User: The target is an Hpt domain-containing protein from Andreprevotia, possibly just one domain of it, and the binder is an antibody Fv.

Target: MFDPREELASIEATFVQLQQLLGMDMRGELLEAYFVTQDECLKRLAQALYAANSNEAVEAAHKLKGAAAQLGAAHMSVLCSQVEQHARAGRLDEVRRQWPPMSELAGQLGQALKR

Starting heavy (HC) and light (LC) chains: VH: QVQLVESGGGLIQPGGSLRLSCAVSGFTGRKLLITWVRQAPGKGLEWVSVIAFNDNSYYADSVVGRFTISRDNSKNTLYLQMNSLRAEDTAVYYCASIELGKVLSFKIGYWGQGTLVTVSS VL: DIQMTQSPSTLSASVGDRVTITCRASQSIFTFLAWYQQKPGKAPKLLIYDDTTLQSGVPSRFSGSGSGTEFTLTISSLQPDDFATYYCQQAYQFVGPTFGQGTKVDIK

A model of the two together, with the target as the first chain:
Amino acid sequence: MFDPREELASIEATFVQLQQLLGMDMRGELLEAYFVTQDECLKRLAQALYAANSNEAVEAAHKLKGAAAQLGAAHMSVLCSQVEQHARAGRLDEVRRQWPPMSELAGQLGQALKR
Amino acid sequence: QVQLVESGGGLIQPGGSLRLSCAVSGFTGRKLLITWVRQAPGKGLEWVSVIAFNDNSYYADSVVGRFTISRDNSKNTLYLQMNSLRAEDTAVYYCASIELGKVLSFKIGYWGQGTLVTVSS
Amino acid sequence: DIQMTQSPSTLSASVGDRVTITCRASQSIFTFLAWYQQKPGKAPKLLIYDDTTLQSGVPSRFSGSGSGTEFTLTISSLQPDDFATYYCQQAYQFVGPTFGQGTKVDIK
């Protein structure tokens, strides 16, 4: 049960912390890289589910998990971790069940953060 | 291309001081942090210090309180002031760039050739 | 601090061999790992960043894999130019990045 407002607040805290540590605003660079990665990984995951390729599902979920964690997208990172675990175990039915909430969160982040 | 050239290494006695310089040239507009990494003879790489864009400085535990990183933007030069030197500070000191960008990857893409600091009685 | 542990510390191999070097992190660094090659008397050279991405100009016989706490550098067919020392580096923290202890690849 993920609140998009909590996710956005966590992401904003990351930007504030980075500006304090580095002395520059990294928002544009980080968001651009994140959404390129999110879009790529979600396409790979969808293709992996269609082809029943559990190894590719693991790789796609793991890459998105890392990007989400670094951005401060904690809920996306949790969803990716669950998908990765199920894919490693070959439980692609569980991965398919996780797809709708993951896809919805990705869309909400895009609507809120993309320019 | 980005070039990093270290200087100021040499032989110094324990307790002495030495200042290293890192001349930076060939900027292409990329956002680069400049860091110092050292390598004791026959040993691995150890991060030493980095200076942020707002001139905040950060140090490894092994050198904090003894070393100071600074920048002179008018000369495109960074400095590492090393005080209270110890035998274990003996190393080749590299000036290097941390490239920031996509996914906050902190890769070290450009390295100087290094300058040797020997701390010996 | 995130500790990086490499294994083996040294290995001997022949030209044409497949070489595998392992790096372990003390906590998850996801995919934020870099690999460097260093030859005697030279500065390190970046090979791979973000776990699997080859730096421009690096031959395709080098590859990276792994995630979380366990990572592998693979040289699919060792060449004479590849006898060197290899370091992993956690690229997760921008303050206090840490390196593995190094793996020396010697000619057998």

Where is the site?

Advisor: It covers helical residues within Leu18–Leu22, Glu29–Thr37 and His62–Leu71, plus Arg88 and a loop holding Gly23, Met24 and Met26. Numbering is sequential along each chain, without an antibody scheme. All structures, gains, losses and ties here are computed, not measured.

User: With the starting design as the reference, how do HC F53I, HC L104V and LC T31K affect the bound state?

Advisor: It is predicted to be greatly destabilised. In the reference, HC Phe53 (CDR-H2) lies against target Met24 and forms a backbone hydrogen bond with Leu22. HC Leu104 (CDR-H3) contacts Leu18, Leu30 and Gln70, while LC Thr31 (CDR-L1) meets His62. Smaller hydrophobic side chains may fit less snugly, but this candidate has no reliable pose to inspect.

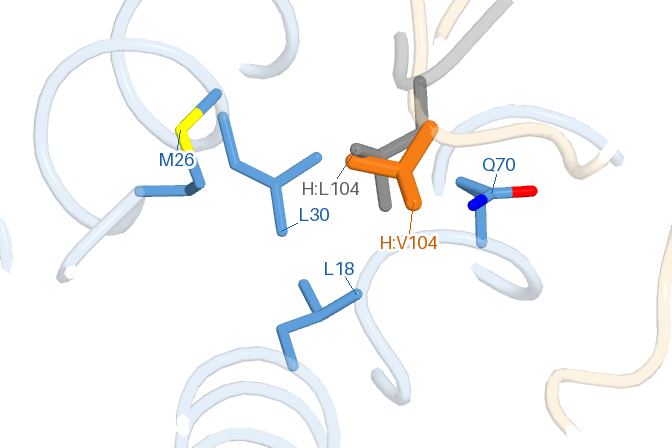
HC L104V near target Leu18, Met26, Leu30 and Gln70, with the old side chain gray, the new orange and the target blue. In every panel, a dashed line is a polar contact in that particular model; the text goes by what most predictions agree on, which may be fewer bonds.

User: Does the candidate with HC Y58D, HC K102P and LC F32Y lose affinity?

Advisor: Yes, predicted affinity falls. HC Tyr58 (CDR-H2) normally hydrogen-bonds to the target's Leu21 backbone, HC Lys102 (CDR-H3) touches Ala33, and LC Phe32 (CDR-L1) covers Gly66 and Gln70. Aspartate may be too short, and proline may constrain the loop, though the new pose is uncertain.

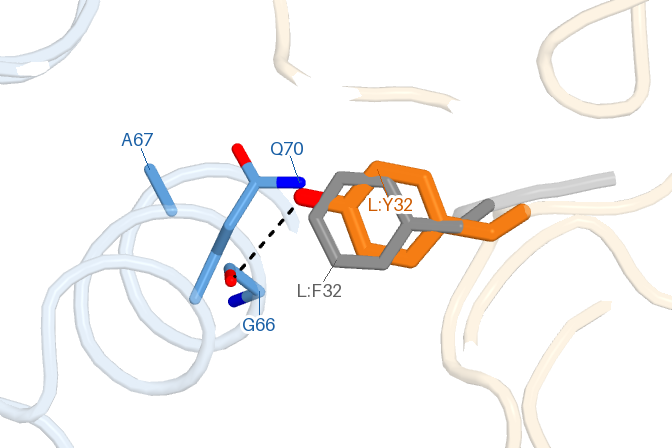
LC F32Y beside target Gly66, Ala67 and Gln70.

User: What's the likely effect of HC A52L?

Advisor: A large predicted loss in binding, from one mutation. HC Ala52 in CDR-H2 rests against target Leu22. No dependable pose emerges with leucine, which suggests there is little spare room.

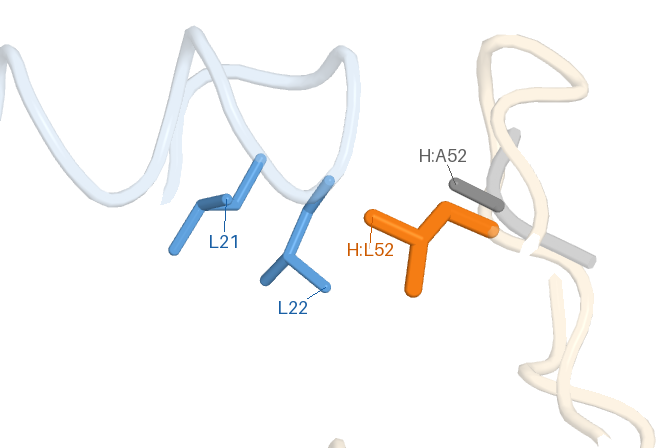
HC A52L laid onto the reference pose, beside target Leu21 and Leu22.

User: Do HC Y58K and LC F30L improve on the reference?

Advisor: No, modelled binding declines. They remove two rings: HC Tyr58 at target Leu21, and LC Phe30 (CDR-L1) across Lys65, Gly66 and Ala69. Flat rings may suit these surfaces, but the replacements cannot be placed confidently.

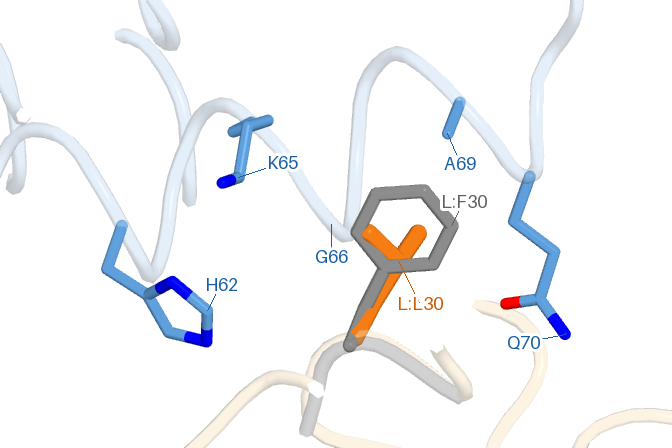
LC F30L laid onto the reference pose, near target His62, Lys65, Gly66, Ala69 and Gln70.

User: Is combining HC K31Y, F53I and L104V deleterious?

Advisor: Yes, it is predicted to be, and the pose is unresolved. Tyrosine cannot keep the salt bridge from HC Lys31 (CDR-H1) to target Glu29. The other two mutations also appear in the first candidate, making them suspects, though neither is isolated.

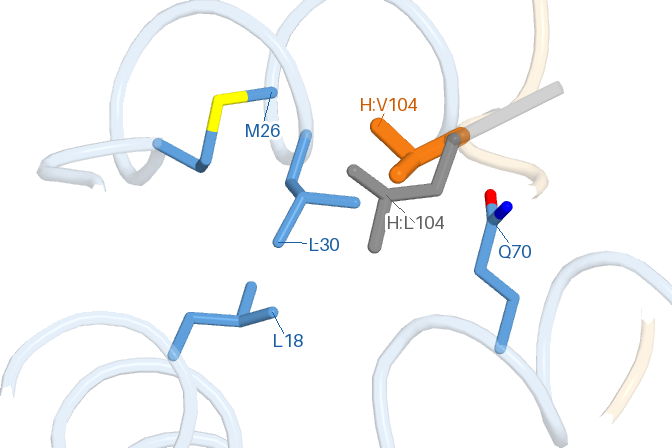
HC L104V among target Leu18, Met26, Leu30 and Gln70.

User: Could HC N56W weaken the interaction?

Advisor: Yes, it likely does. HC Asn56 in CDR-H2 only grazes target Gln20. Tryptophan may be too bulky for this edge, but without a trustworthy pose that remains a guess.

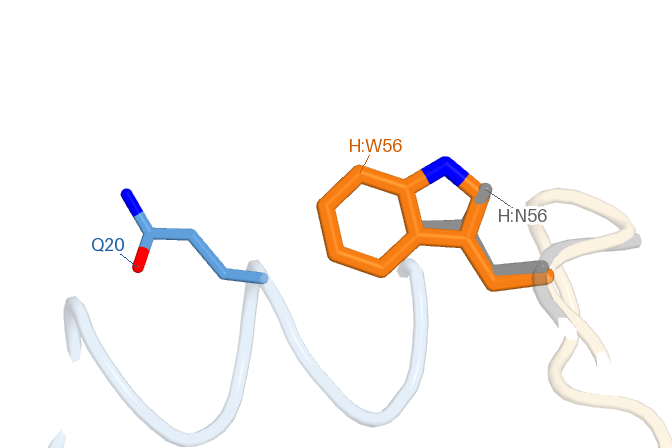
HC N56W next to target Gln20.

User: What do HC Y58Q and L100Q do to the bound state?

Advisor: They are predicted to destabilise it, leaving its geometry unclear. HC Tyr58 again gives up its ring at target Leu21. HC Leu100 (CDR-H3) brushes Leu22 and Met26, hydrophobic neighbours that may suit glutamine poorly.

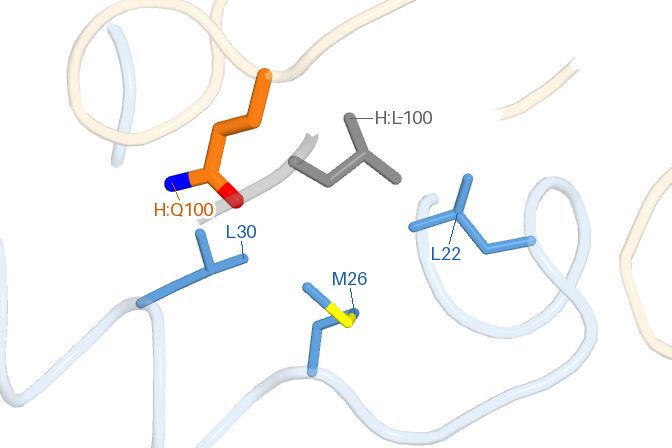
HC L100Q near target Leu22, Met26 and Leu30.

User: Is affinity lost with HC K102H, LC T31V and LC P97A?

Advisor: No, predicted affinity is about the same, so the reference stays. HC His102 keeps the contact with target Ala33, and LC Val31, shaped like threonine, keeps His62. LC position 97 (CDR-L3) has no persistent target contact either way.

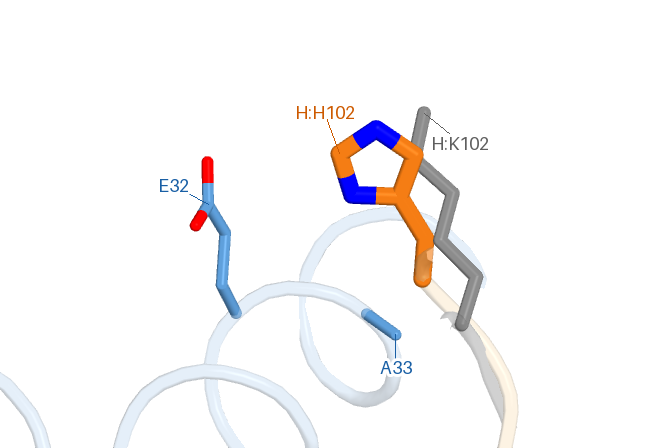
HC K102H beside target Glu32 and Ala33.

User: What should I expect from HC N54S, N56S and K102R?

Advisor: Likely a large loss in binding. HC Asn54 (CDR-H2) ordinarily touches target Gly23, with HC Asn56 near Gln20 and HC Lys102 at Ala33. Serines may lack the reach, but no convincing pose is available to show the cause.

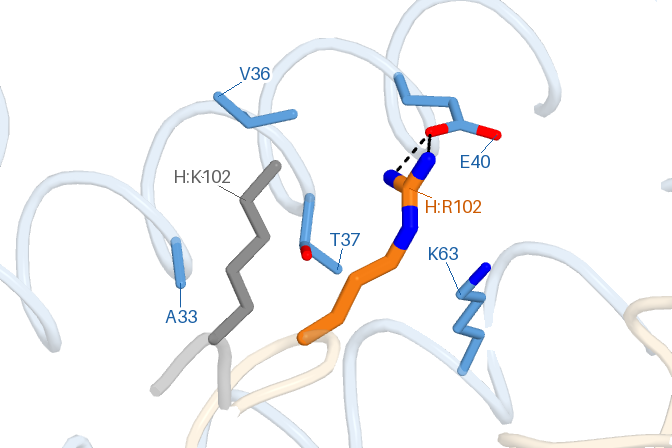
HC K102R near target Ala33, Val36, Thr37, Glu40 and Lys63.

User: Against the reference, do HC F106W and LC F94W improve binding?

Advisor: Yes, predicted binding improves, and this becomes the reference. LC position 94 (CDR-L3) shifts from target Leu21 and Leu22 to Leu18, while HC Leu33 (CDR-H1) picks up Leu22. Fuller coverage of these leucines may outweigh a lost hydrogen bond from framework LC Ser67 to His62. HC position 106 (CDR-H3) makes no lasting target contact before or after, but could help indirectly.

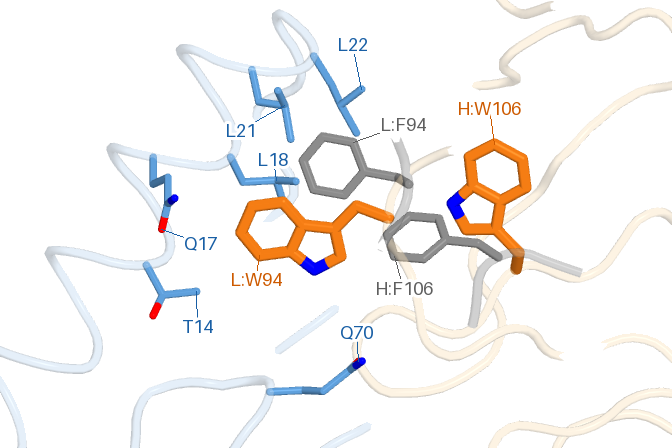
LC F94W and HC F106W with target Thr14, Gln17, Leu18, Leu21, Leu22 and Gln70.

User: Are LC F30Y, Y92K and P97I deleterious?

Advisor: No, together they are predicted to be advantageous, and all carry forward. LC Tyr30 keeps a ring over target Lys65 and Gly66, exchanging His62 for Ala69. LC Lys92 (CDR-L3) retains the hydrogen bond to Gln70, which uses its backbone, and LC Ile97 stays off the target. These small shifts leave the gain unexplained.

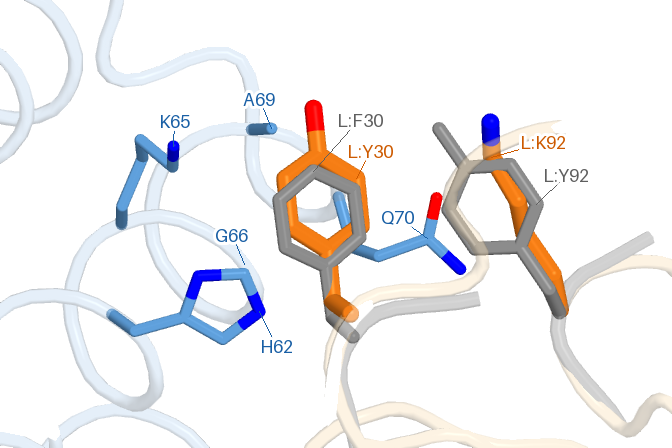
LC F30Y and Y92K near target His62, Lys65, Gly66, Ala69 and Gln70.

User: Could HC V103A, HC S105G and LC T31V weaken the interaction?

Advisor: Unlikely; they should strengthen it, giving a new reference. In CDR-H3, HC Ala103 trades valine's packing against target Thr37 for light touches on Thr37, Lys63 and Ala67, and HC Gly105 now skims Gln70. LC position 31, by now against Lys63, stays there. Hydrogen bonds appear from HC Asn56 to the Gln20 backbone and from the LC Tyr30 backbone to His62. A slimmer loop may let the antibody settle closer.

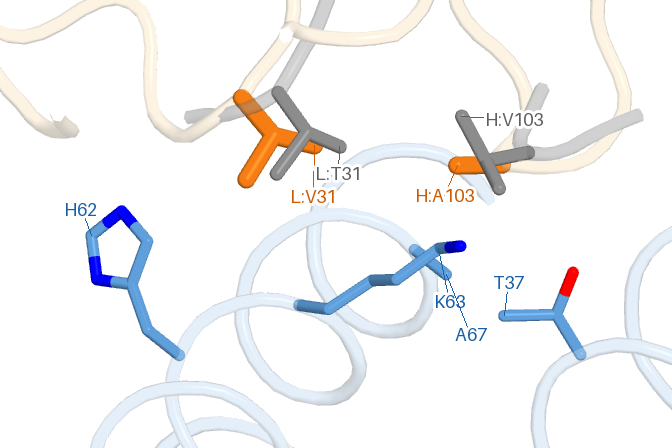
HC V103A and LC T31V with target Thr37, His62, Lys63 and Ala67.

User: How does the bound state respond to HC A52N, HC Y58V and LC V31E?

Advisor: It is strongly destabilised in the prediction. HC Asn52 gains a hydrogen bond to the target's Leu21 backbone, but HC Val58 loses one. HC Asn54 also loses its bonds to Gln20 and Leu22, and HC Asn56 its bond to Gln20. LC Glu31 still meets Lys63. Disruption of CDR-H2 probably dominates.

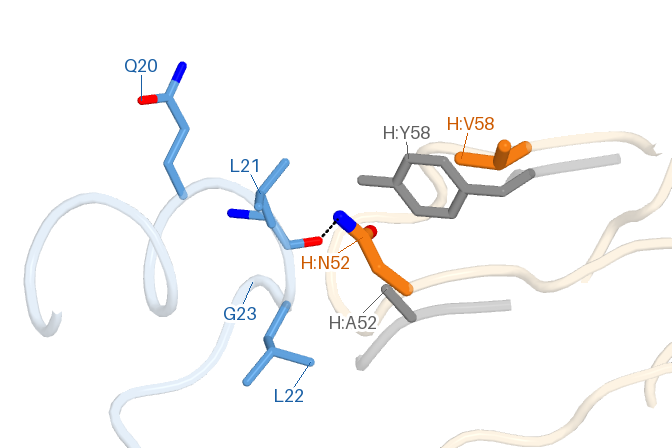
HC A52N and Y58V beside target Gln20, Leu21, Leu22 and Gly23.

User: Does HC G101S cost affinity?

Advisor: No, predicted affinity rises, and the reference takes it on. Both residues at this CDR-H3 position only graze target Ala33, and HC Asn56 loses its bond to Gln20, so contacts don't explain the gain. Serine may stiffen the loop.

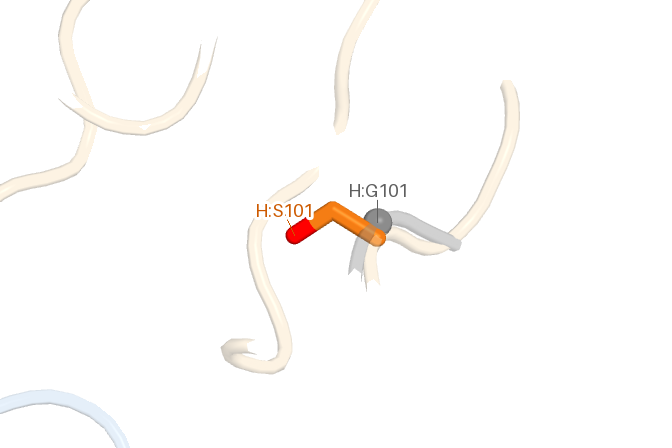
Close-up of HC G101S, with no target residue near enough to draw.

User: What's the likely effect of HC A52N, HC L100N and LC F32Y?

Advisor: Likely a steep loss in binding. HC Asn52 and LC Tyr32 add hydrogen bonds to the target backbone at Leu21 and Gly66, respectively. However, HC Asn100 barely reaches Leu30, where leucine lies against Glu29 and Leu30, and HC Asn54 again loses both bonds. As with A52L, a larger residue at HC position 52 may crowd the loop.

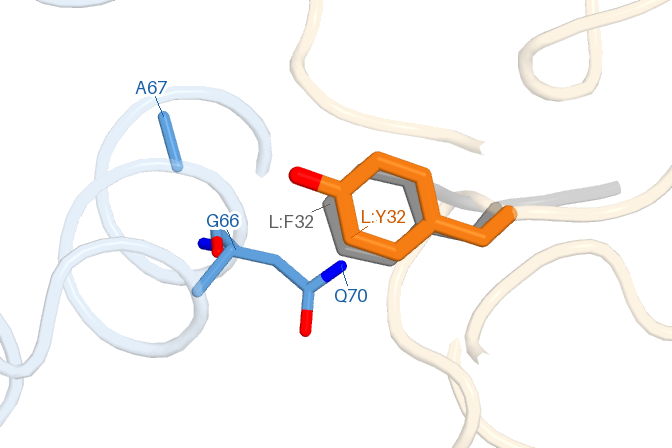
LC F32Y against target Gly66, Ala67 and Gln70.

User: Which design is best overall?

Advisor: The candidate that adds HC G101S, predicted to bind far better than the start, with a confident interface. It also carries HC V103A, S105G and F106W, and LC F30Y, T31V, Y92K, F94W and P97I.

Final sequences: VH: QVQLVESGGGLIQPGGSLRLSCAVSGFTGRKLLITWVRQAPGKGLEWVSVIAFNDNSYYADSVVGRFTISRDNSKNTLYLQMNSLRAEDTAVYYCASIELSKALGWKIGYWGQGTLVTVSS VL: DIQMTQSPSTLSASVGDRVTITCRASQSIYVFLAWYQQKPGKAPKLLIYDDTTLQSGVPSRFSGSGSGTEFTLTISSLQPDDFATYYCQQAKQWVGITFGQGTKVDIK

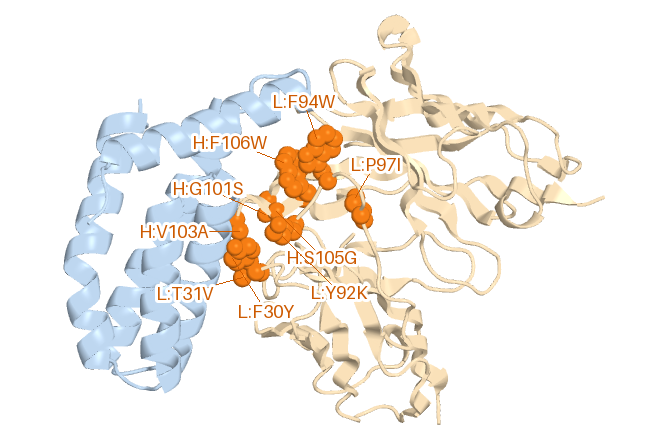
The final complex, with the target pale blue, the binder pale orange and the mutated side chains as orange spheres.

User: What does this target want from a binder?

Advisor: The predictions favor hydrophobic packing framed by backbone hydrogen bonds. HC Leu104 contacts target Leu30, Ala33, Tyr34, Gln70 and Leu71, with HC Leu100 alongside on Glu29 and Leu30. Aromatic LC Tyr30 and Phe32 cover the Gly66 helix, and LC Trp94 ends up on Leu21 and Leu22. In CDR-H2, a small residue at 52, with Phe53, Asn54 and Tyr58, holds the target's Gln20–Met24 stretch. Small residues appear to suit HC 101, 103 and 105.

The predictions argue against bulk at HC 52 or 56. Less directly, since these changes come in groups, they disfavor replacing HC Tyr58, shrinking HC Phe53 and Leu104, making HC 100 polar, or adding hydrogen bonds at the expense of those HC Asn54 already makes.